# Mutating a minibinder against the ribonuclease P protein component

The target is the ribonuclease P protein component from Lacihabitans, or possibly one domain of it: MYTSVNKKDSFGKKERIKSKKVISALFDRTSANNHSFLIYPYKVIYLTEKTETELASHFPQVLISVSKRKFKNATDRNTIKRRTKEAYRLNKIYFPQVMSLALVYVANEILDYLVLEKAMKSVLGRLEKETR

The starting design is a 64-residue minibinder: MSIEEILEKIAKELEKYFSPEEVESLIRLTRAIIEEEKKDGGNSIELSFFDDDGNEVTIDIDFN

The two are predicted to dock like this:
């Protein structure tokens, strides 16, 4: 995938994050809105927000995490991510109360797709129940 | 490098692809993930962020 970017040099003022919300998140060490559960091989962490925008009617933002300590080969990490992405995309549903969702792969080996998809269905079902 | 410096670098990259509200929530999740990996004795992770179309942004993070 290629991203088209207008190239501009900024010598006098360094590129800085300007959003107050993003700046707050950089320094906020609390976890007040974090919710988590484990459905092996996924540790699931998600954030909820009371939504008043059209973004609440879309799918949550998704993040997949793979440990480089456990999986040193990039090919192995890509396999885990691709299988997880496939399982999620084929089974995803709307979660208007979920802003973002992290899927942390905690197994020490690459599990078969059918195992991952079964786990993903359970993850999504539990998310639906917890955020109703 | 401090966790805040790491998170700032991630946020600058994510702002190319996500709205400020989306970046805020992804940064909060990223902090939680880094803390979990540190508890497991890890010092590096690979994160992949996805939009609704399935486009992927991948970031490798070292946090010794």
């Amino acid at each position: 995938m290629y991203t088209s970017v207008n190239k501009k040099d900024s010598f006098g003022k360094k590129e800085r994050i300007k959003s107050k919300k993003v700046i707050s998140a950089l320094f906020d060490r609390t976890s007040a809105n974090n919710h988590s559960f484990l459905i092996y091989p996924y540790k699931v962490i998600y954030l909820t927000e009371k939504t008043e925008t059209e973004l609440a009617s879309h799918f949550p933002q998704v993040l997949i995490s793979v440990s480089k300590r456990k999986f040193k080969n990039a090919t192995d990490r890509n396999t885990i991510k691709r299988r997880t992405k496939e399982a999620y995309r084929l089974n995803k549903i709307y979660f208007p109360q979920v802003m973002s969702l992290a899927l942390v792969y905690v197994a020490n080996e690459i599990l078969d797709y059918l195992v991952l998809e079964k786990a993903m269905k359970s993850v999504l079902g539990r998310l639906e129940k917890e955020t109703r | 490098m401090s966790i805040e410096e790491i998170l700032e670098k991630i946020a600058k990259e994510l702002e190319k692809y996500f709205s400020p509200e989306e970046v805020e929530s992804l940064i909060r999740l990223t902090r939680a993930i880094i803390e979990e990996e540190k508890k497991d004795g890890g010092n590096s992770i690979e994160l992949s962020f996805f939009d609704d179309d399935g486009n992927e942004v991948t970031i490798d993070i070292d946090f010794n």

The site combines a sheet with its flanking helices. The binder's first strand pairs, backbone to backbone, with target V62, I64 and V66, beside a positively charged target helix bearing R77, K81 and K85. The binder's second helix lies across the target's sheet at I45, L63 and A102, and both binder helices meet the target stretch from I17 to R29.

All structures and binding outcomes here come from computation, with nothing measured. Each mutant is built on and compared with the current lead, initially the starting design.

Mutant 1. A to L at position 32 is predicted to be tolerated. In the binder's second helix, alanine rests against target I45, while the longer leucine reaches target N34 instead. The exchange brings no clear benefit and is not kept.

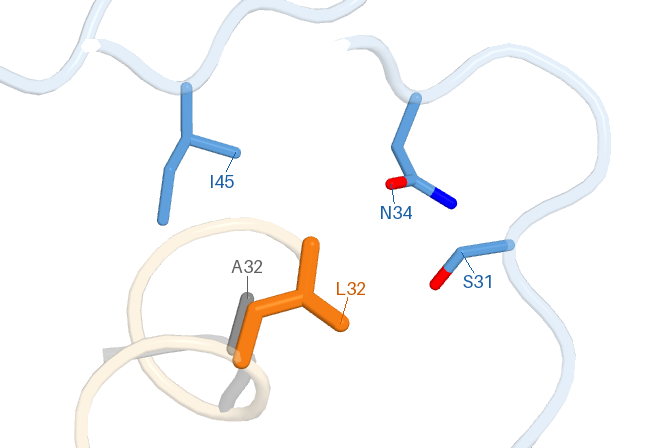
A to L at position 32 near target S31, N34 and I45, with the old side chain gray, the new one orange and target residues blue. Here and below, any dashes link polar atoms that lie close in one sampled model; a bond that most other predictions lack is treated as absent in the text.

Mutant 2. E to D at position 8, A to F at position 32 and D to N at position 60 leave predicted binding about the same. Binder D8 adds a salt bridge to target K18, and binder F32 stays against target I45. At position 60, the neutral amide turns a salt bridge with target K68 into a hydrogen bond. Gains and losses may cancel, and the lead stands.

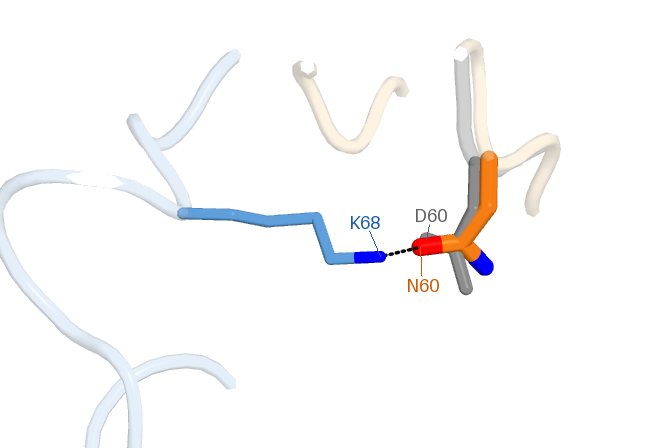
D to N at position 60, beside target K68.

Mutant 3. I to W at position 27, T to V at position 30 and D to V at position 52 are expected to reduce affinity sharply. Binder I27 sits against target A25, whereas tryptophan meets target L26 and F27. Position 30 still only grazes target L63, and binder V52 finds target F59. The binder shifts and loses contacts along its first helix. The bulky tryptophan may be responsible, though it is not tested alone.

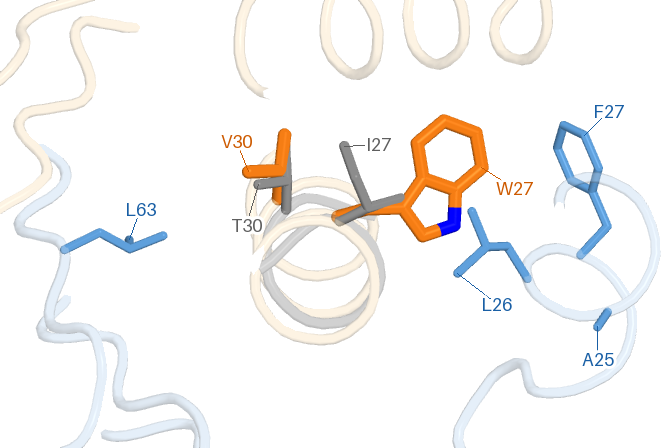
I to W at position 27 and T to V at position 30, with target A25, L26, F27 and L63.

Mutant 4. With E to N at position 4, L to F at position 26 and I to F at position 27, the modelled interaction gets weaker. Position 4 loses its hold on target F27 and R29, binder F26 only brushes target L63, and the new ring at position 27 meets target L26 instead of A25. Again an aromatic at 27 accompanies a displaced binder, suggesting limited room there.

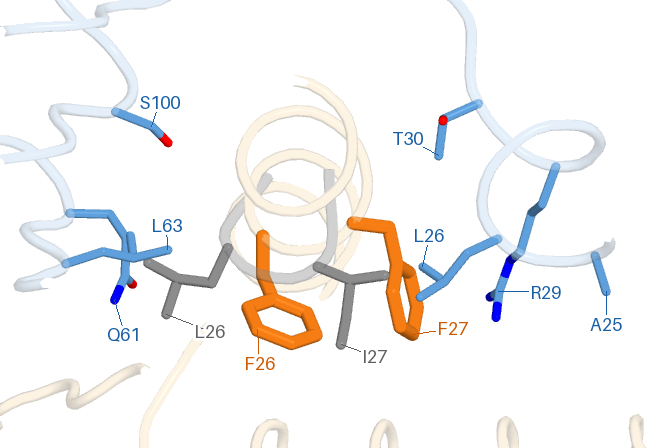
I to F at position 27 and L to F at position 26, with target residues including A25, L26, Q61 and L63.

Mutant 5. G to S at position 42 comes out level in the prediction. This binder loop residue skims target R69, and serine adds only a glancing approach to target S67, apparently too peripheral to matter. The starting design remains the lead.

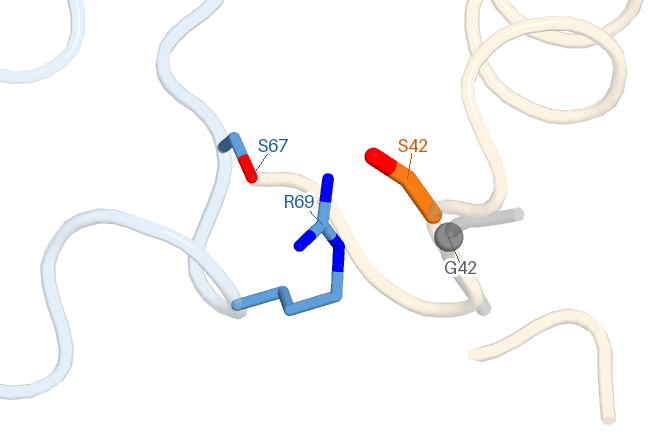
G to S at position 42, near target S67 and R69.

Mutant 6. T to D at position 58 is expected to enhance affinity. Threonine, on the binder's second strand, hardly reaches target K81, but aspartate forms salt bridges with both K81 and K85. Elsewhere, binder F50 gains contact with target Y88, and binder D52 pairs with target K92. Placing a negative charge against this basic helix is the likely benefit. This mutant becomes the current lead.

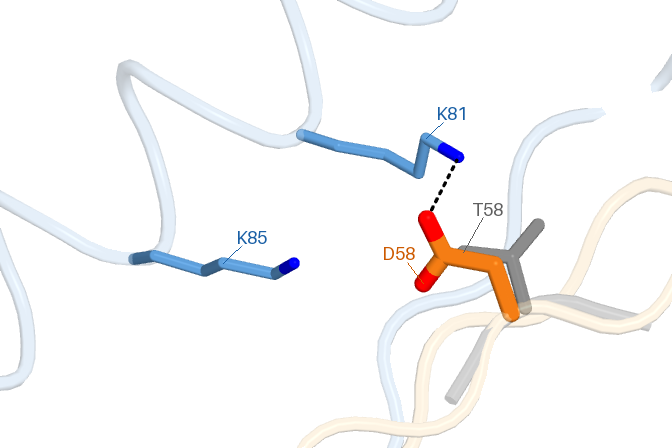
T to D at position 58, with target K81 and K85.

Mutant 7. L to F at position 47 makes little difference to predicted binding. Both side chains lie against target L63 and S65, so the ring seems to do the same hydrophobic job. Leucine stays.

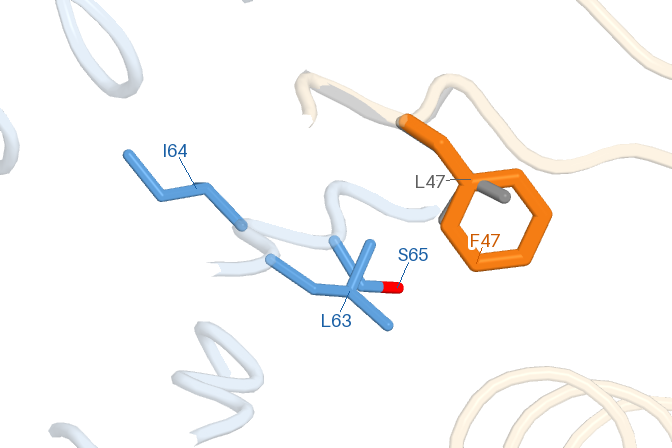
L to F at position 47, beside target L63, I64 and S65.

Mutant 8. S to W at position 25, E to L at position 46 and F to V at position 50 are together predicted to be damaging. Binder W25 gains contacts with target L47 and E49. However, leucine at 46 cannot keep the salt bridges to target R77 and K81, and the small valine at 50 gives up packing against target V62, I64, K85 and Y88. Both strand positions keep their backbone hydrogen bonds, which suggests that strand pairing needs support from side chains.

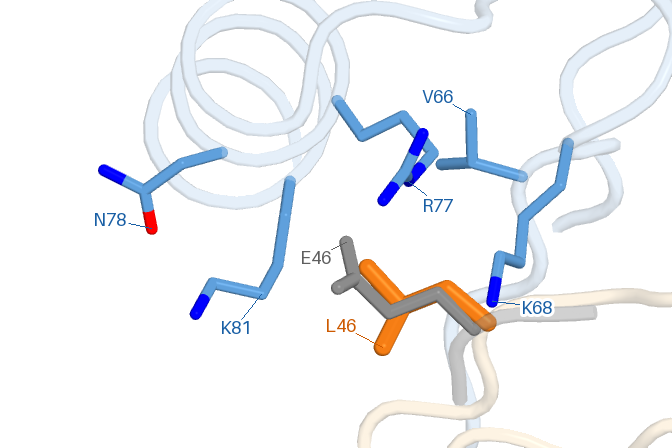
E to L at position 46, with target V66, K68, R77, N78 and K81.

Mutant 9. L to F at position 26, S to G at position 44 and S to L at position 48 come out ahead in the prediction. Binder F26 extends its position's contact from target Q61 to V62 and L63. Binder G44 keeps the backbone bond to target K68 without serine's packing. Binder L48 trades a hydrogen bond to target K85 for packing against I64, K81 and K85, plausibly using the lysines' hydrocarbon stems. Better packing may explain the gain, but no single mutation can claim it. All three join D58 in the current lead.

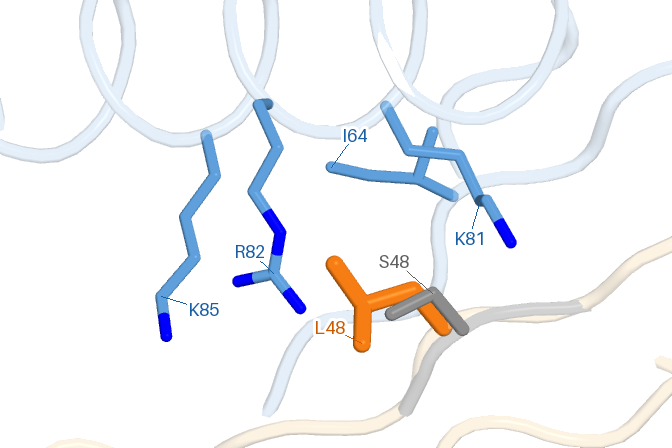
S to L at position 48, among target I64, K81, R82 and K85.

Mutant 10. E to Y at position 8, A to L at position 32 and E to R at position 35 are predicted to be neutral. Binder Y8 adds contact with target I17, binder L32 meets target N34, and binder R35 hydrogen bonds to the backbone of target R29. Other contacts slip away, perhaps offsetting these, and nothing is carried forward.

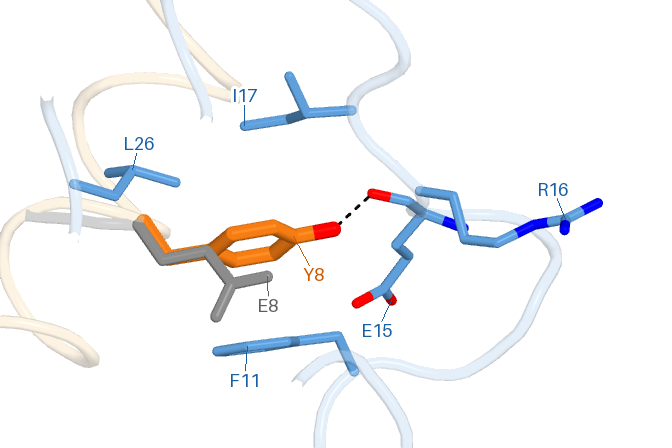
E to Y at position 8, with target residues including I17 and L26.

Mutant 11. After E to S at position 46, the modelled interaction is about as strong as before. Serine replaces the salt bridges to target R77 and K81 with a hydrogen bond to K81, while keeping the backbone pairing with target V66. The lead retains glutamate, but its charge looks dispensable, which casts some suspicion on the other mutations in mutant 8.

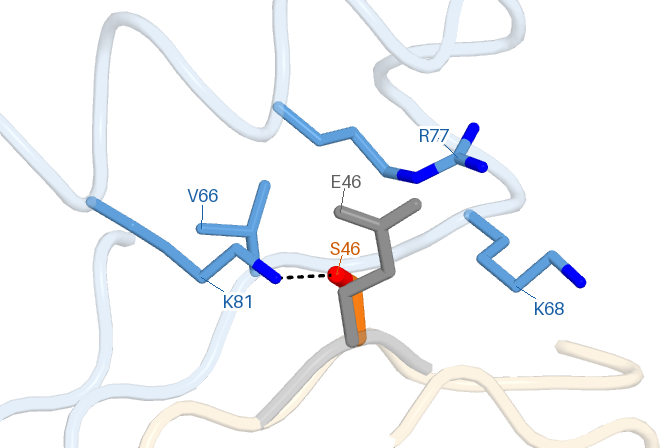
E to S at position 46, with target V66, K68, R77 and K81.

Mutant 12. L to D at position 48 is predicted to be tolerated. Leucine's packing against target I64, K81 and K85 gives way to a salt bridge with K85. A lysine offers both a greasy stem and a charged tip, which may be why such different residues serve about equally. The lead is unchanged.

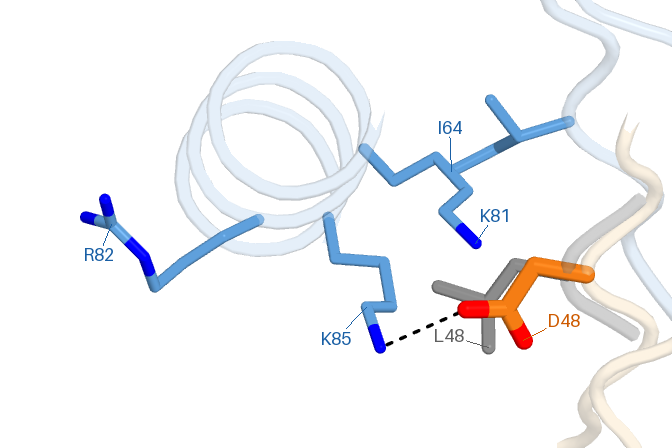
L to D at position 48, among target I64, K81, R82 and K85.

Mutant 13. L to W at position 47 finishes level with the lead in the prediction. Tryptophan adds a hydrogen bond to target S65 but loses leucine's contact with target L63, apparently an even trade. It is not kept.

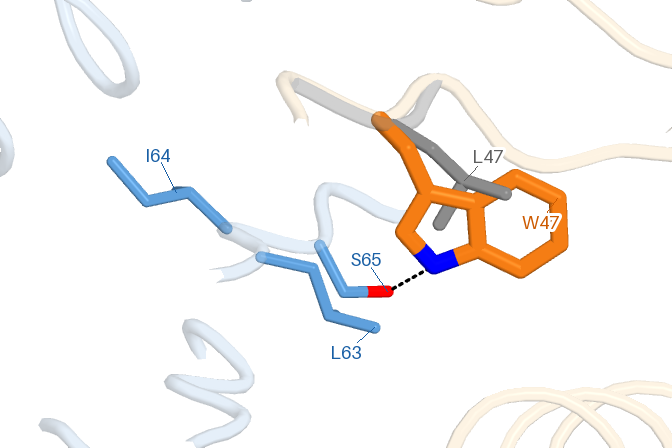
L to W at position 47, beside target L63, I64 and S65.

Mutant 14. E to Y at position 8, E to A at position 24 and R to K at position 31 have little effect on expected affinity. Position 8 moves from target L26 to I17, and binder A24 touches target K21 and V22. Lysine at 31 preserves arginine's hydrogen bonds to the target backbone at L26 and D28 and adds one at A25, so either donor seems adequate. The lead stands.

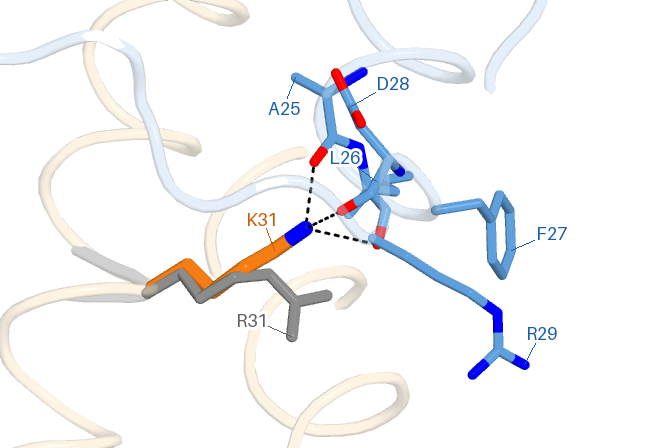
R to K at position 31, along target A25 through R29.

Mutant 15. With K to Y at position 12, F to Y at position 26 and A to L at position 32, predicted binding holds steady. Position 12 lets go of target I17, while binder L32 settles against target N34 and I45. Tyrosine at 26 keeps the ring's contacts and hydrogen bonds to the backbone of target V62, suggesting that either aromatic fits. None is adopted.

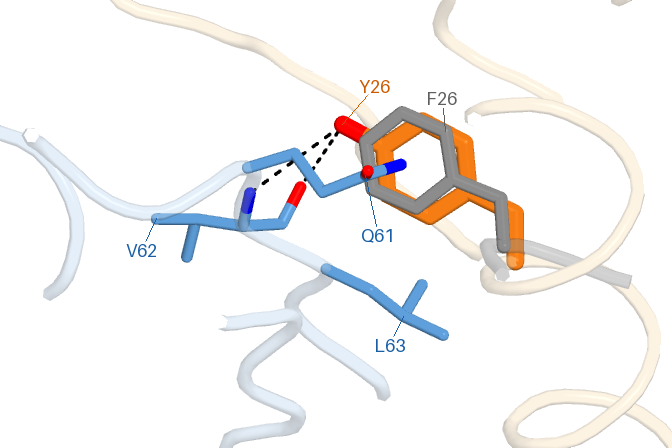
F to Y at position 26, with target Q61, V62 and L63.

Mutant 16. E to A at position 24, T to S at position 30 and D to E at position 40 come out neither ahead nor behind in the prediction. Binder A24 still meets target K21, and position 30 remains at the fringe of target L63. The longer acid at 40 gains a salt bridge to target R69, yet the mutant does not displace the lead.

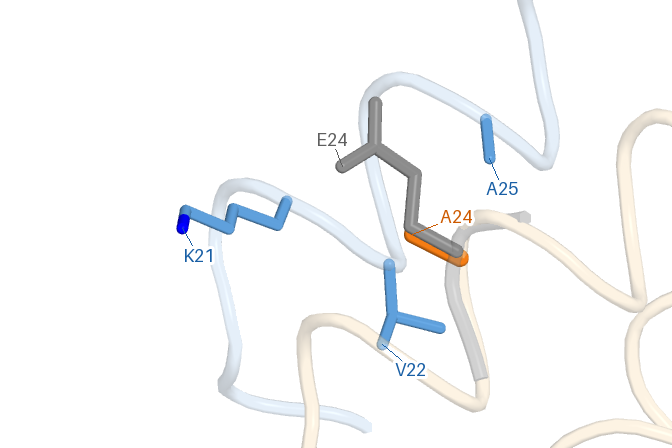
E to A at position 24, near target K21, V22 and A25.

Mutant 17. A to F at position 32 leaves the modelled interaction essentially unchanged. Alanine makes only faint contact with target N34 and I45, whereas phenylalanine lies against target K43 and I45. There seems to be room here but no reward for filling it, and alanine stays.

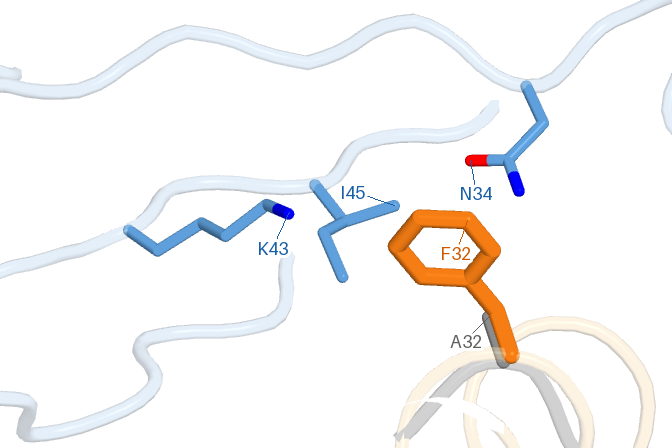
A to F at position 32, with target N34, K43 and I45.

Mutant 18. E to R at position 22, R to M at position 28 and L to Y at position 48 make predicted binding far weaker. Position 22 loses its backbone hydrogen bond to target Q61, and methionine at 28 cannot form arginine's salt bridge with target D28. Binder Y48 keeps leucine's partners, but the whole binder shifts and loses first-helix contacts. The missing salt bridge may have been an anchor, though the charge reversal or the larger ring could also contribute.

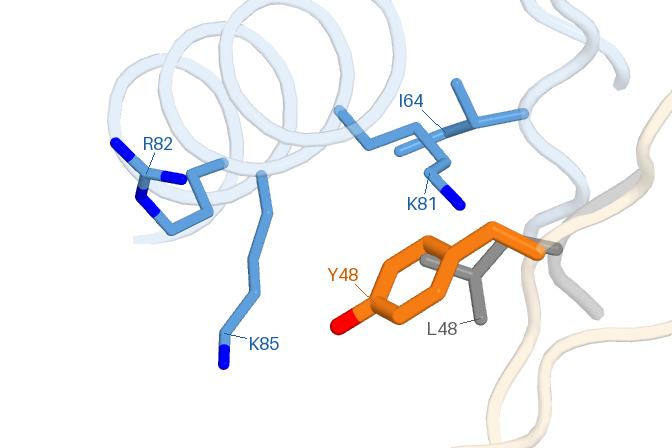
L to Y at position 48, among target I64, K81, R82 and K85.

The best design overall is mutant 9, whose predicted binding is far stronger than that of the starting design: MSIEEILEKIAKELEKYFSPEEVESFIRLTRAIIEEEKKDGGNGIELLFFDDDGNEVDIDIDFN

It carries L to F at position 26, S to G at position 44, S to L at position 48 and T to D at position 58, and its interface is modelled with confidence.

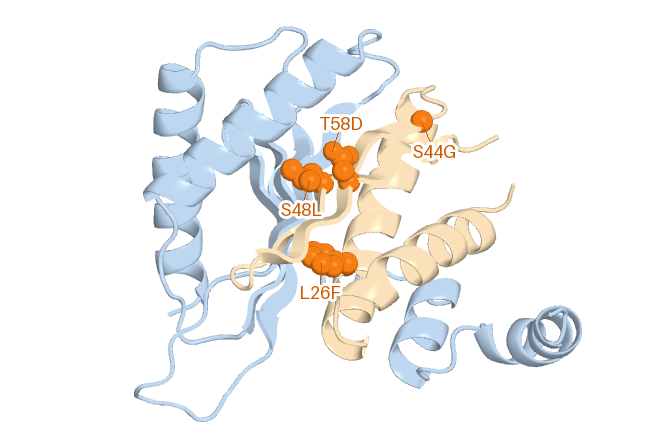
The final complex, with the target pale blue, the binder pale orange and side chains that differ from the start as orange spheres.

The predictions favor a binder that pairs with the target's strand through positions 44, 46, 48 and 50 and presents acids to the neighboring basic helix. Aspartate at binder position 58 has the clearest support, as the only mutation to improve the prediction alone. Position 48 accepts leucine or aspartate, position 46 glutamate or serine, and position 47 leucine or an aromatic. The broad packing of binder F50 appears worth preserving.

On the binder's second helix, the favored pattern is phenylalanine or tyrosine at 26, isoleucine at 27, arginine at 28 facing target D28, and a basic hydrogen bond donor at 31. Binder L29 and I33, never varied, supply hydrophobic packing on the target's sheet, while extra bulk at 32 earns nothing. The predictions disfavor combinations that put an aromatic at 27, shrink the ring at 50, or replace the charge pattern at 22 and 28, though each of these warnings comes from mutants with several changes.